# Side-chain swaps in a nanobody against a bacterial Bro-N domain-containing protein

The surface that the binder covers lies mostly near the N terminus of the target, a bacterial Bro-N domain-containing protein. It runs from the first residues through a helix and a short loop to an exposed strand edge and its neighbouring side chains. The binder is a nanobody (VHH) of 124 residues, and numbering is sequential along each chain.

Target sequence: MTQQNAIKIFEEKKVRTVWDSETEEWYFSIVDVIAVLTDSDNPRRYWSDLKRKLSKEGSQLYAKIVQLKMPSGDGKYYKTDVATTEQLFRLIQSFLSL

Starting nanobody: QVQLVESGGGLVQTGDSLRLSCAASGRTSSITAMGWFRQAPGKERELVAAIDWSDGSTYYADFAKGRFTISRDNAKNMLYLRMSSLKPEDTAVYYCAAVSSFFEGGYLVSKTYWGQGTQVTVSS

Computed backbone of the complex, before any changes:
């Protein structure tokens, strides 16, 4: 564990989450996860770039990315790219490659 | 939601050892990590050592390696820091910290709780 990673464990964090009754799974906002796991000043751009990389590679992970409506900073609900815990684990491997 | 109380600080001499203790209470089942920070006068708070609550993996700052040992007692909800070969540079207020993760209001939230600190003073 690096010093920077250890310090980040103690930073307060918030990740949007929603239970989807049709799939019976918890989904998490991918952009929120990226904001937590990386030093990026622009998590949305980071995710956009990663999505483009995964799409070019023909990744099954990209093909399974789902959108659900989640609240934004203005209180309105917008379609948001989301992932399950399993999908997030696989995406984190891709963060290390970027 | 989590309360932390440090103890074991005091005035010691260069070369001495001390064991700091941190008692956690409240919703301790949601703790995912704990650690020790320190802050000397006029300096920023810095991480000393940390322990991941799930797998017990540890981190030590460079100044702590070989001299300090972080440990836990899960049954008693206690965190410890054994400090040996103490130096005047180790003089600081030592804070226990715990990270608690839980679901709240459509979010997975990670909050950090802090103790009040215990003073360690190392004289030459």
């Amino acid at each position: 564990m690096t010093q920077q990673n250890a310090i980040k464990i103690f930073e307060e964090k918030k990740v949007r989450t929603v239970w989807d009754s049709e799939t019976e799974e918890w989904y998490f906002s991918i952009v929120d996860v990226i904001a937590v796991l990386t030093d990026s000043d622009n998590p949305r751009r980071y995710w956009s770039d990663l999505k483009r990389k995964l799409s070019k590679e023909g990744s099954q992970l990209y093909a399974k990315i789902v959108q659900l409506k989640m609240p934004s900073g203005d209180g309105k609900y917008y379609k948001t790219d989301v992932a399950t815990t399993e999908q997030l684990f696989r995406l984190i491997q891709s963060f290390l490659s970027l | 939601q989590v309360q932390l109380v440090e103890s074991g600080g005091g005035l010691v001499q260069t070369g001495d050892s001390l064991r700091l203790s941190c008692a956690a209470s409240g919703r301790t089942s949601s703790i995912t990590a704990m650690g020790w920070f320190r802050q000397a006068p006029g300096k920023e708070r810095e991480l000393v050592a940390a322990i991941d609550w799930s797998d017990g993996s540890t981190y030590y700052a460079d100044f702590a390696k070989g001299r300090f040992t972080i440990s836990r007692d899960n049954a008693k909800n206690m965190l410890y820091l054994r400090m040996s070969s103490l130096k005047p540079e180790d003089t600081a207020v030592y804070y226990c910290a715990a990270v608690s993760s839980f679901f709240e209001g459509g979010y997975l939230v990670s909050k950090t709780y802090w103790g009040q600190g215990t003073q360690v003073t190392v004289s030459s």

In the starting design, the nanobody's framework, CDR2 and CDR3 surround the target helix that carries Ala6, Ile7, Ile9 and Phe10. CDR3 also runs beside the target strand from Lys13 to Thr17, pairing with it through backbone hydrogen bonds.

Every structure and every effect on binding described here is computed, not measured. Each mutant carries swaps in the nanobody and is compared with the running best, which is initially the starting design.

## p.Thr32Tyr/p.Val99Gln/p.Ser110Leu

Thr32 in CDR1 has no lasting contact with the target. In CDR3, Val99 rests against target Ile9 and Phe10, and Ser110 lies against target Lys13, sharing a backbone hydrogen bond with it. Our model estimates that these swaps diminish binding.

Tyr32 grazes target Ile9, Gln99 adds hydrogen bonds to the backbone of target Ile9 and Glu11, and Leu110 reaches target Val36. These gains do not explain the decline, although burying a polar amide beside hydrophobic residues may be costly.

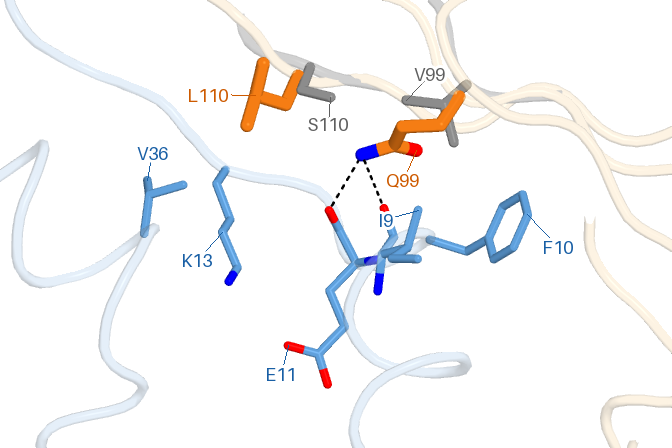
The p.Val99Gln/p.Ser110Leu swaps near target Ile9, Phe10, Glu11, Lys13 and Val36, with old side chains gray, new ones orange and target residues blue. Each close-up shows one of several predicted models, with close polar atoms joined by dashes; some don't hold up in repeat predictions, and the text doesn't count them.

## p.Tyr59Phe/p.Gly106Val/p.Tyr107Asp

Tyr59 in CDR2 covers target Met1, Thr2, Gln3 and Ala6. In CDR3, Gly106 pairs with the backbone of target Thr17, and Tyr107 lies across target Lys14, Val15 and Arg16. From what the model says, this combination likely diminishes binding severely.

The mutant cannot be placed reliably on the target. Losing the ring at 107 and putting a branched residue at 106 could both disturb the strand pairing.

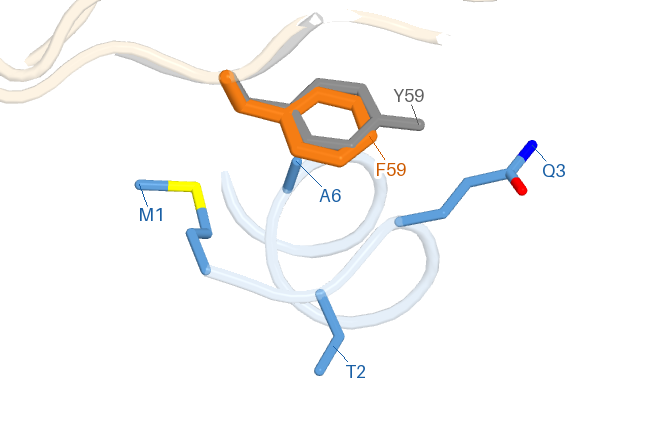
The p.Tyr59Phe swap, overlaid on the earlier design's pose, near target Met1, Thr2, Gln3 and Ala6.

## p.Met34Phe/p.Tyr59Thr/p.Val99Leu

Met34 in CDR1 only brushes target Phe10, Tyr59 covers the target's N terminus, and Val99 meets target Ile9 and Phe10. The predicted effect, relative to the running best, is a large reduction in binding.

No dependable arrangement of the complex emerges. Larger residues at 34 and 99 may crowd target Phe10, while threonine offers less surface than tyrosine.

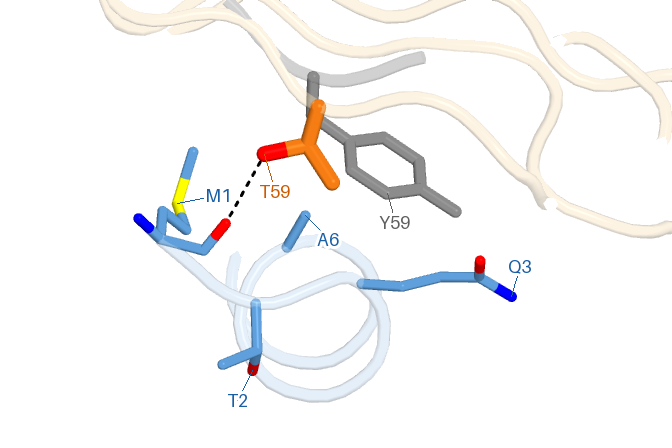
The p.Tyr59Thr swap beside target Met1, Thr2, Gln3 and Ala6.

## p.Leu108Asn/p.Val109Met

Leu108 in CDR3 pairs with the backbone of target Val15 and leans on target Phe28, while Val109 skims target Lys13 and Lys14. On this prediction, the two swaps would make binding much weaker.

Asn108 keeps the pairing and gains a hydrogen bond involving target Thr17, and Met109 settles against target Lys14. However, the contact with target Phe28 disappears, and Tyr59 loses target Thr2. A small polar amide is probably a poor partner for the Phe28 ring.

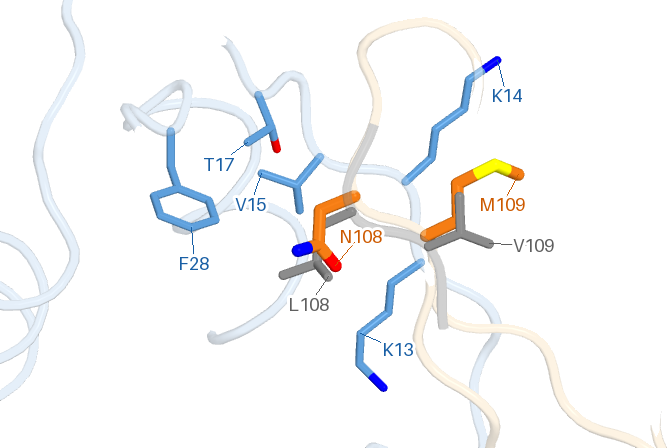
The p.Leu108Asn/p.Val109Met swaps with target Lys13, Lys14, Val15, Thr17 and Phe28.

## p.Tyr59Phe/p.Phe103Asp/p.Tyr107Phe

Phe103 in CDR3 sits against target Thr17, Trp26 and Phe28, while Tyr59 covers the target's N terminus and Tyr107 its strand. It seems from the model that this mutant binds less strongly than the running best.

Both new phenylalanines retain the tyrosines' contacts. Asp103 falls away from the target, and Leu108 loses target Phe28 as well. The likeliest cause is the replacement of a ring by a carboxylate beside an aromatic patch.

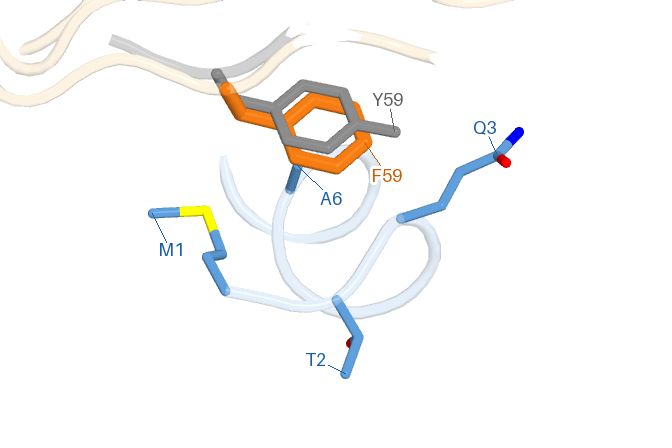
The p.Tyr59Phe swap against target Met1, Thr2, Gln3 and Ala6.

## p.Tyr59Asn/p.Tyr107Trp

Tyr59 spans target Met1 to Gln3 and Ala6, and Tyr107 spans target Lys14 to Arg16. If these swaps are introduced, the computed verdict for binding is impairment.

Trp107 keeps the same partners. Asn59 hydrogen-bonds to the backbone of target Met1 and still meets Gln3 and Ala6, but covers less of the terminus. That reduced coverage, together with Leu108 parting from target Phe28, may outweigh the new bond.

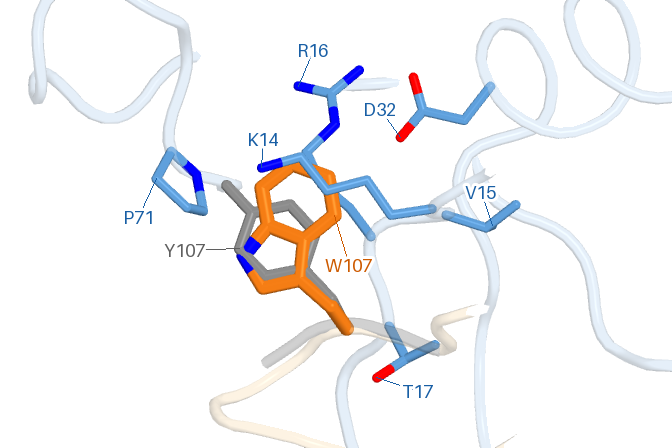
The p.Tyr107Trp swap with target Lys14, Val15, Arg16, Thr17, Asp32 and Pro71.

## p.Tyr59Arg/p.Gly106Ala

Tyr59 lies over the start of the target chain, and Gly106 bonds to the backbone of target Thr17. Our model estimates that the pair greatly diminishes binding.

Ala106 preserves the backbone pairing, but Arg59 retains only target Ala6, and Tyr107 slips off target Val15. A flexible, charged side chain appears to be a poor substitute for the flat ring at 59.

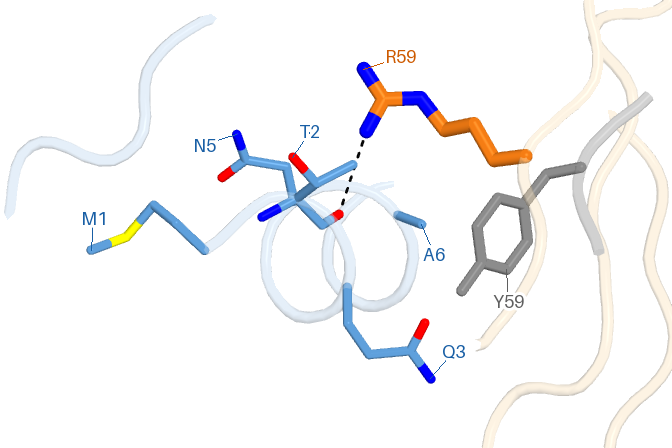
The p.Tyr59Arg swap near target Met1, Thr2, Gln3, Asn5 and Ala6.

## p.Met34Val/p.Phe103Ser/p.Gly106Tyr

Met34 is at the fringe of target Phe10, Phe103 occupies the patch at target Trp26 and Phe28, and Gly106 pairs with target Thr17. From what the model says, these swaps likely weaken binding sharply.

The nanobody's position becomes uncertain. Serine presumably cannot cover the aromatic patch, and a bulky residue at 106 may add strain.

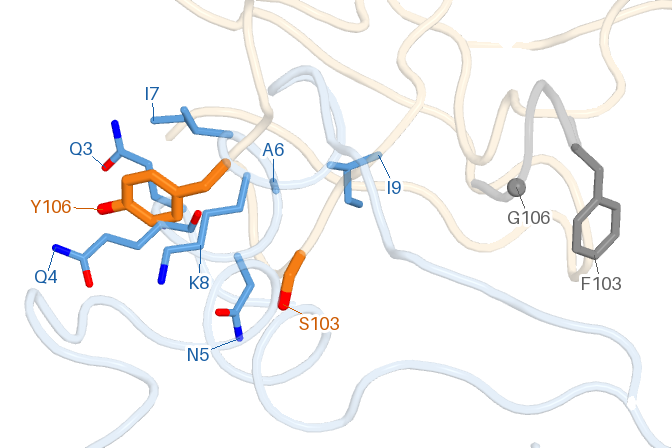
The p.Phe103Ser/p.Gly106Tyr swaps, superposed on the earlier design's pose, with target Gln3 through Ile9 drawn.

## p.Gly35Arg/p.Tyr59Phe

Gly35 in CDR1 makes marginal contact with target Phe10, and Tyr59 covers the target's N terminus. What this mutant does to predicted binding is reduce it heavily.

The model finds no trustworthy complex. Because Phe59 keeps its contacts in another mutant, suspicion falls on Arg35, which brings bulk and charge close to target Phe10.

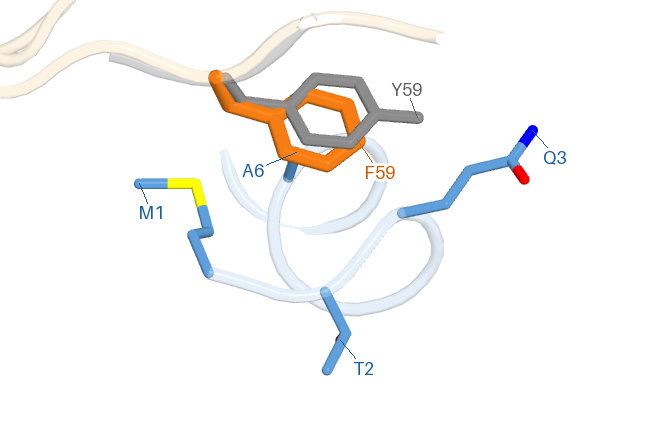
The p.Tyr59Phe swap, set onto the earlier design's pose, beside target Met1, Thr2, Gln3 and Ala6.

## p.Tyr59Thr/p.Ser110Glu

Tyr59 touches target Met1, Thr2, Gln3 and Ala6, and Ser110 adjoins target Lys13. On this prediction, the swaps would make binding weaker.

Glu110 forms a salt bridge with target Lys13 and keeps the backbone bond, whereas Thr59 reaches only target Ala6. Water competes for exposed charges, so the bridge may not repay the lost coverage.

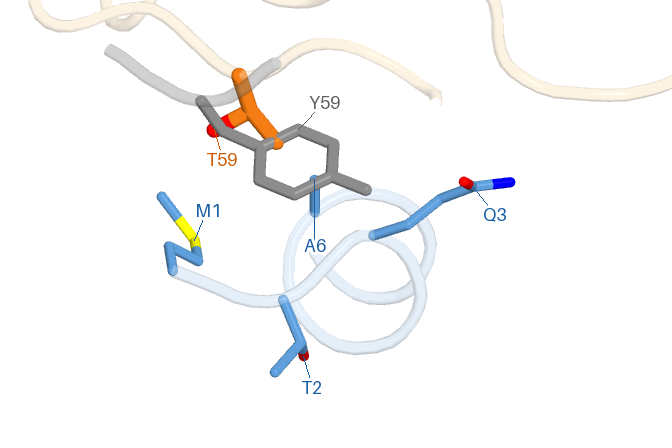
The p.Tyr59Thr swap with target Met1, Thr2, Gln3 and Ala6.

## p.Gly35Tyr/p.Tyr59Gln

Gly35 lies just within reach of target Phe10, while Tyr59 rests on the target's first residues. It seems from the model that this mutant binds far less strongly than the running best.

Its placement is unresolved. Both large residues tried at 35 accompany this result, suggesting little room there, although each comes with a swap at 59.

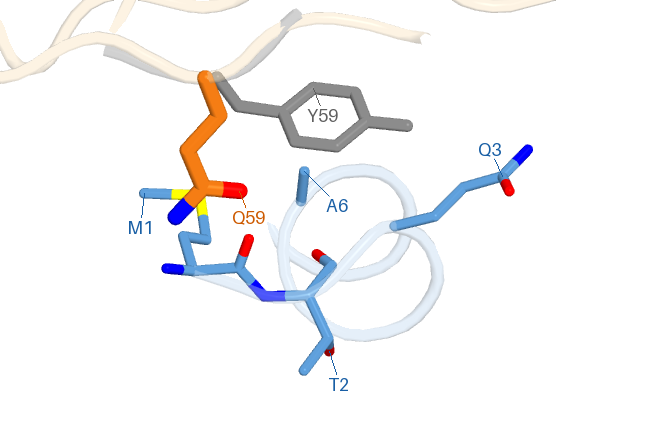
The p.Tyr59Gln swap, overlaid on the earlier design's pose, near target Met1, Thr2, Gln3 and Ala6.

## p.Gly106Ser/p.Thr112Gln

Gly106 pairs with target Thr17. Thr112 in CDR3 hydrogen-bonds to the backbone of target Phe10 and, through its own backbone, to target Glu12. With these swaps introduced, the predicted verdict is impaired binding.

All those bonds survive. Gln112 also leans on target Glu12 and Val109 on target Lys14, while Tyr107 loses target Val15. The contacts give no clear explanation.

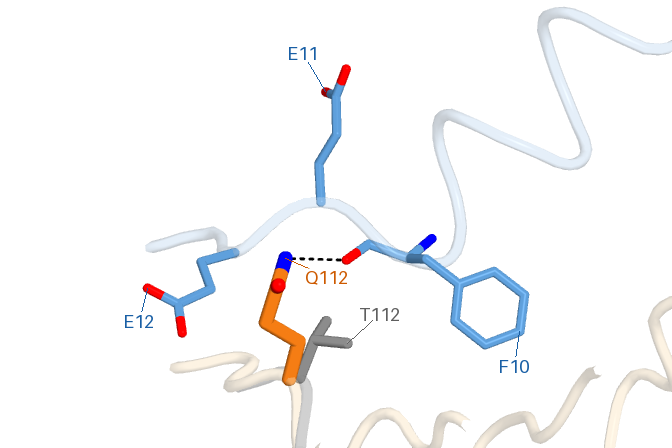
The p.Thr112Gln swap beside target Phe10, Glu11 and Glu12.

## p.Tyr59Leu/p.Ala97Ile

Tyr59 covers the target's N terminus, and Ala97, at the base of CDR3, lies directly against target Phe10. Our model estimates that these swaps diminish binding substantially.

No binding mode is well supported. Isoleucine may intrude on the space that target Phe10 needs, and the loss of the ring at 59 could contribute.

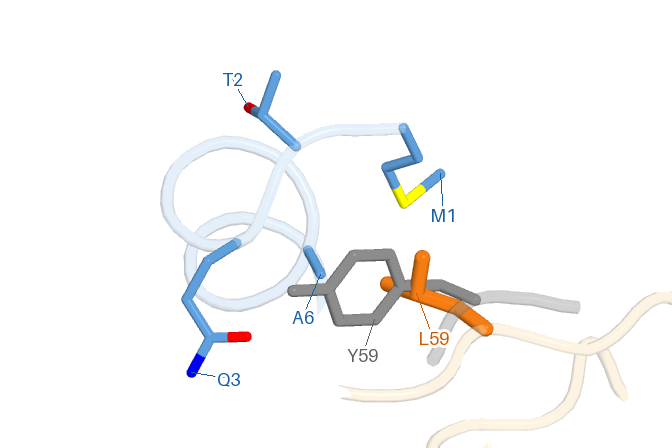
The p.Tyr59Leu swap near target Met1, Thr2, Gln3 and Ala6.

## p.Ala33Phe/p.Ala50Trp/p.Lys111Tyr

Ala50 in CDR2 meets target Phe10. Ala33 in CDR1 and Lys111 in CDR3 lightly touch target Ile9 and Glu12, respectively. From what the model says, this set likely diminishes binding by a wide margin.

Phe33 presses on target Ile9, and Trp50 contacts target Met1, Ala6, Ile9 and Phe10, hydrogen-bonding to the Ala6 backbone. Tyr111 stays peripheral, and Tyr59 loses target Thr2. The added contacts do not explain the result, though the rings may overfill the space around the helix.

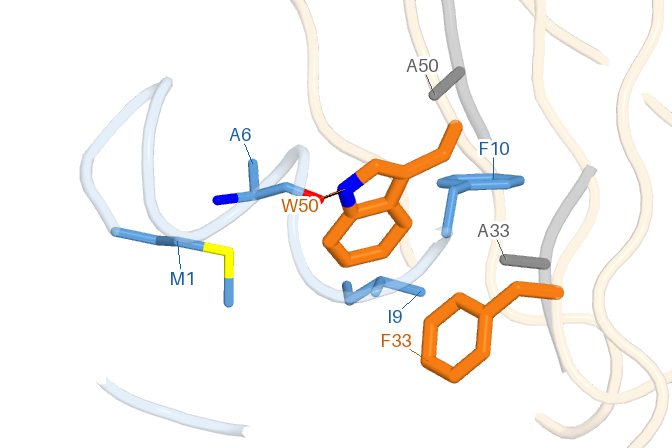
The p.Ala33Phe/p.Ala50Trp swaps with target Met1, Ala6, Ile9 and Phe10.

## p.Ser57Gly/p.Gly106Trp/p.Tyr107Pro

Ser57 in CDR2 grazes target Met1, while Gly106 and Tyr107 follow the target strand from Thr17 to Lys14. Relative to the running best, the computed effect is a steep reduction in binding.

The complex cannot be modelled with confidence. Proline restricts the backbone and removes the aromatic ring, so it plausibly disrupts this segment, perhaps aided by the bulk of Trp106.

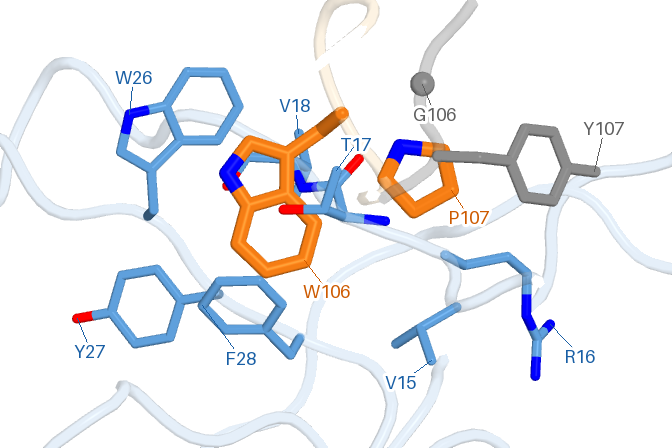
The p.Gly106Trp/p.Tyr107Pro swaps, superposed on the earlier design's pose, near target Val15, Arg16, Thr17, Trp26 and Phe28.

## p.Val99Ala/p.Ser110Arg

Val99 lies against target Ile9 and Phe10, and Ser110 against target Lys13. On this prediction, the pair would make binding much weaker.

Ala99 keeps both partners. Arg110 retains target Lys13, extends to target Ile9 and Val36, and hydrogen-bonds to the backbone of target Lys8, Ile9 and Val36. Contacts alone do not account for the drop, but partly burying a positive charge near lysines and shrinking residue 99 could both be unfavorable.

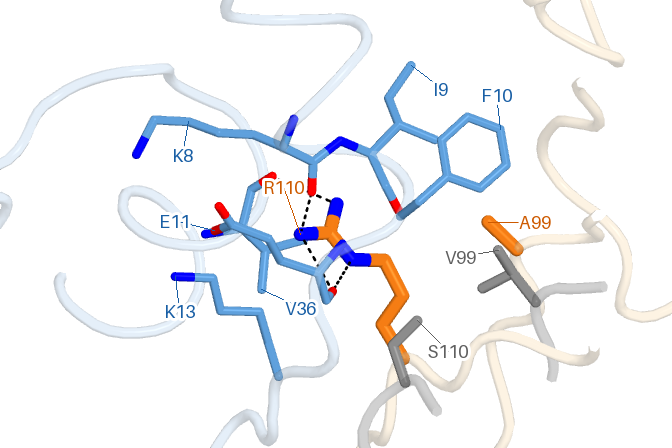
The p.Val99Ala/p.Ser110Arg swaps among target Lys8, Ile9, Phe10, Glu11, Lys13 and Val36.

## p.Leu108Tyr/p.Ser110Ala

Leu108 pairs with target Val15 and touches target Phe28, while Ser110 pairs with and touches target Lys13. It seems from the model that this mutant binds more strongly than the running best, and both swaps are carried forward.

The partners are unchanged, so the contacts leave the gain unexplained. Tyrosine may fit target Phe28 better, and alanine removes a hydroxyl that may be costly to bury. Neither swap is tested alone.

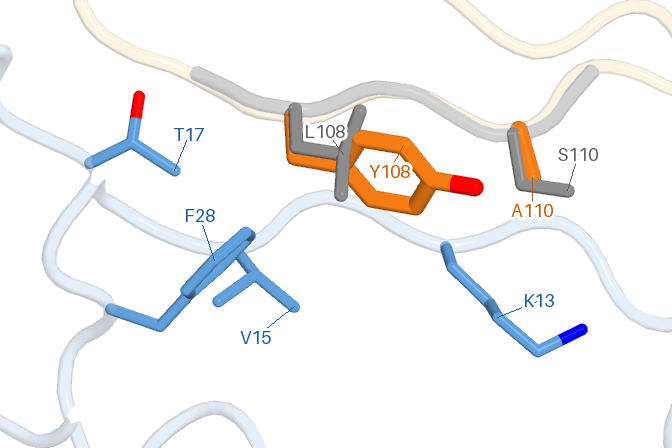
The p.Leu108Tyr/p.Ser110Ala swaps with target Lys13, Val15, Thr17 and Phe28.

## p.Trp53Leu/p.Gly106Asn/p.Ala110Trp

Trp53 in CDR2 makes no consistent target contact, Gly106 pairs with target Thr17, and the new Ala110 adjoins target Lys13. If these swaps are introduced, the predicted verdict is improved binding, and the mutant becomes the running best.

Leu53 stays clear of the target, and Asn106 maintains the pairing. Trp110 keeps its backbone bond and spreads over target Lys13, Val15 and Val36, while Val109 settles onto target Lys14. The broad indole plausibly covers this largely nonpolar patch well, though its contribution is not isolated. Reaching Val36 is apparently insufficient by itself, since Leu110 and Arg110 do so in mutants that fare worse.

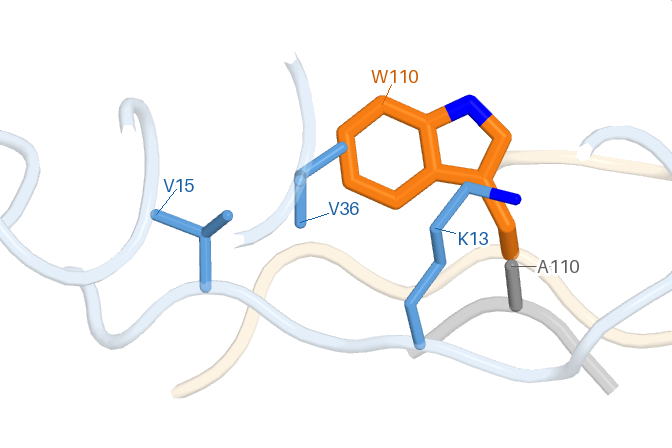
The p.Ala110Trp swap against target Lys13, Val15 and Val36.

## p.Tyr59Asn/p.Asn106Ile/p.Thr112Ile

Tyr59 covers the target's N terminus, Asn106 pairs with target Thr17, and Thr112 bonds to target Phe10 and Glu12. Our model estimates that these swaps drastically diminish binding, so they are not kept.

No reliable docking remains. Isoleucine at 112 cannot make a side-chain hydrogen bond, branching at 106 may strain the loop, and the ring at 59 is gone. Any of these could be responsible.

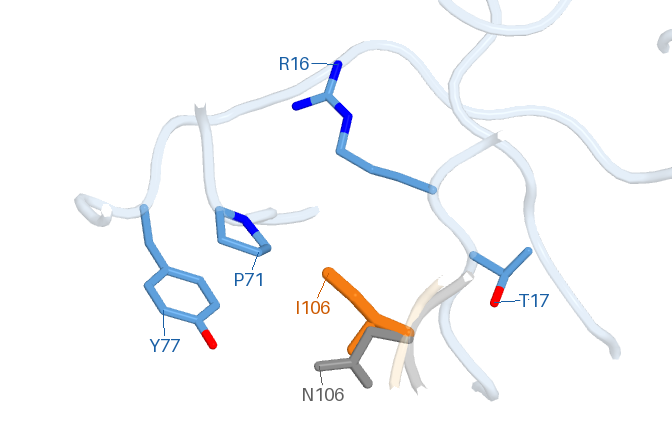
The p.Asn106Ile swap near target Arg16, Thr17, Pro71 and Tyr77.

## The resulting design and the target's preferences

The best design overall carries p.Trp53Leu/p.Gly106Asn/p.Leu108Tyr/p.Ser110Trp. It is predicted to bind far better than the start, with a confidently modelled interface.

Final nanobody: QVQLVESGGGLVQTGDSLRLSCAASGRTSSITAMGWFRQAPGKERELVAAIDLSDGSTYYADFAKGRFTISRDNAKNMLYLRMSSLKPEDTAVYYCAAVSSFFEGNYYVWKTYWGQGTQVTVSS

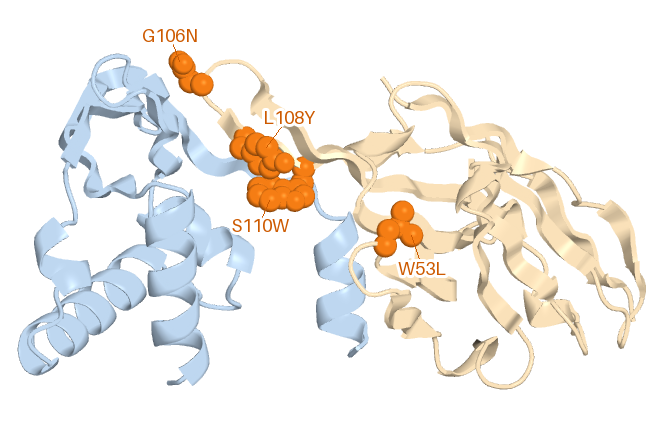
The whole final complex, with the target pale blue, the nanobody pale orange and side chains that differ from the start as orange spheres.

Because the swaps always come in groups, preferences at single positions are inferences. Around the target helix, the predictions favor the existing hydrophobic cradle: binder Phe37, Ala50, Ala97 and Val99 enclose target Phe10, and binder Leu47 meets target Ala6 and Ile7. They also favor keeping binder Tyr59 over the target's N terminus, where phenylalanine preserves the contacts but appears in no improved mutant.

Along the target strand, they favor backbone pairing through binder positions 106, 108 and 110, supported by aromatic side chains. Binder Phe103 and Tyr108 cover the region of target Phe28, Tyr107 lies across target Lys14 to Arg16, and Trp110 reaches target Val15 and Val36. Position 106 accommodates glycine or asparagine, and binder Thr112 supplies a hydroxyl for the backbone of target Phe10.

The predictions disfavor added bulk at binder positions 35, 50 and 97, small polar residues at 103 and 108, branched or aromatic residues at 106, aspartate or proline at 107, and charge at 110. Above all, they favor matching nonpolar surfaces along an intact strand pairing over trading those surfaces for extra hydrogen bonds or salt bridges.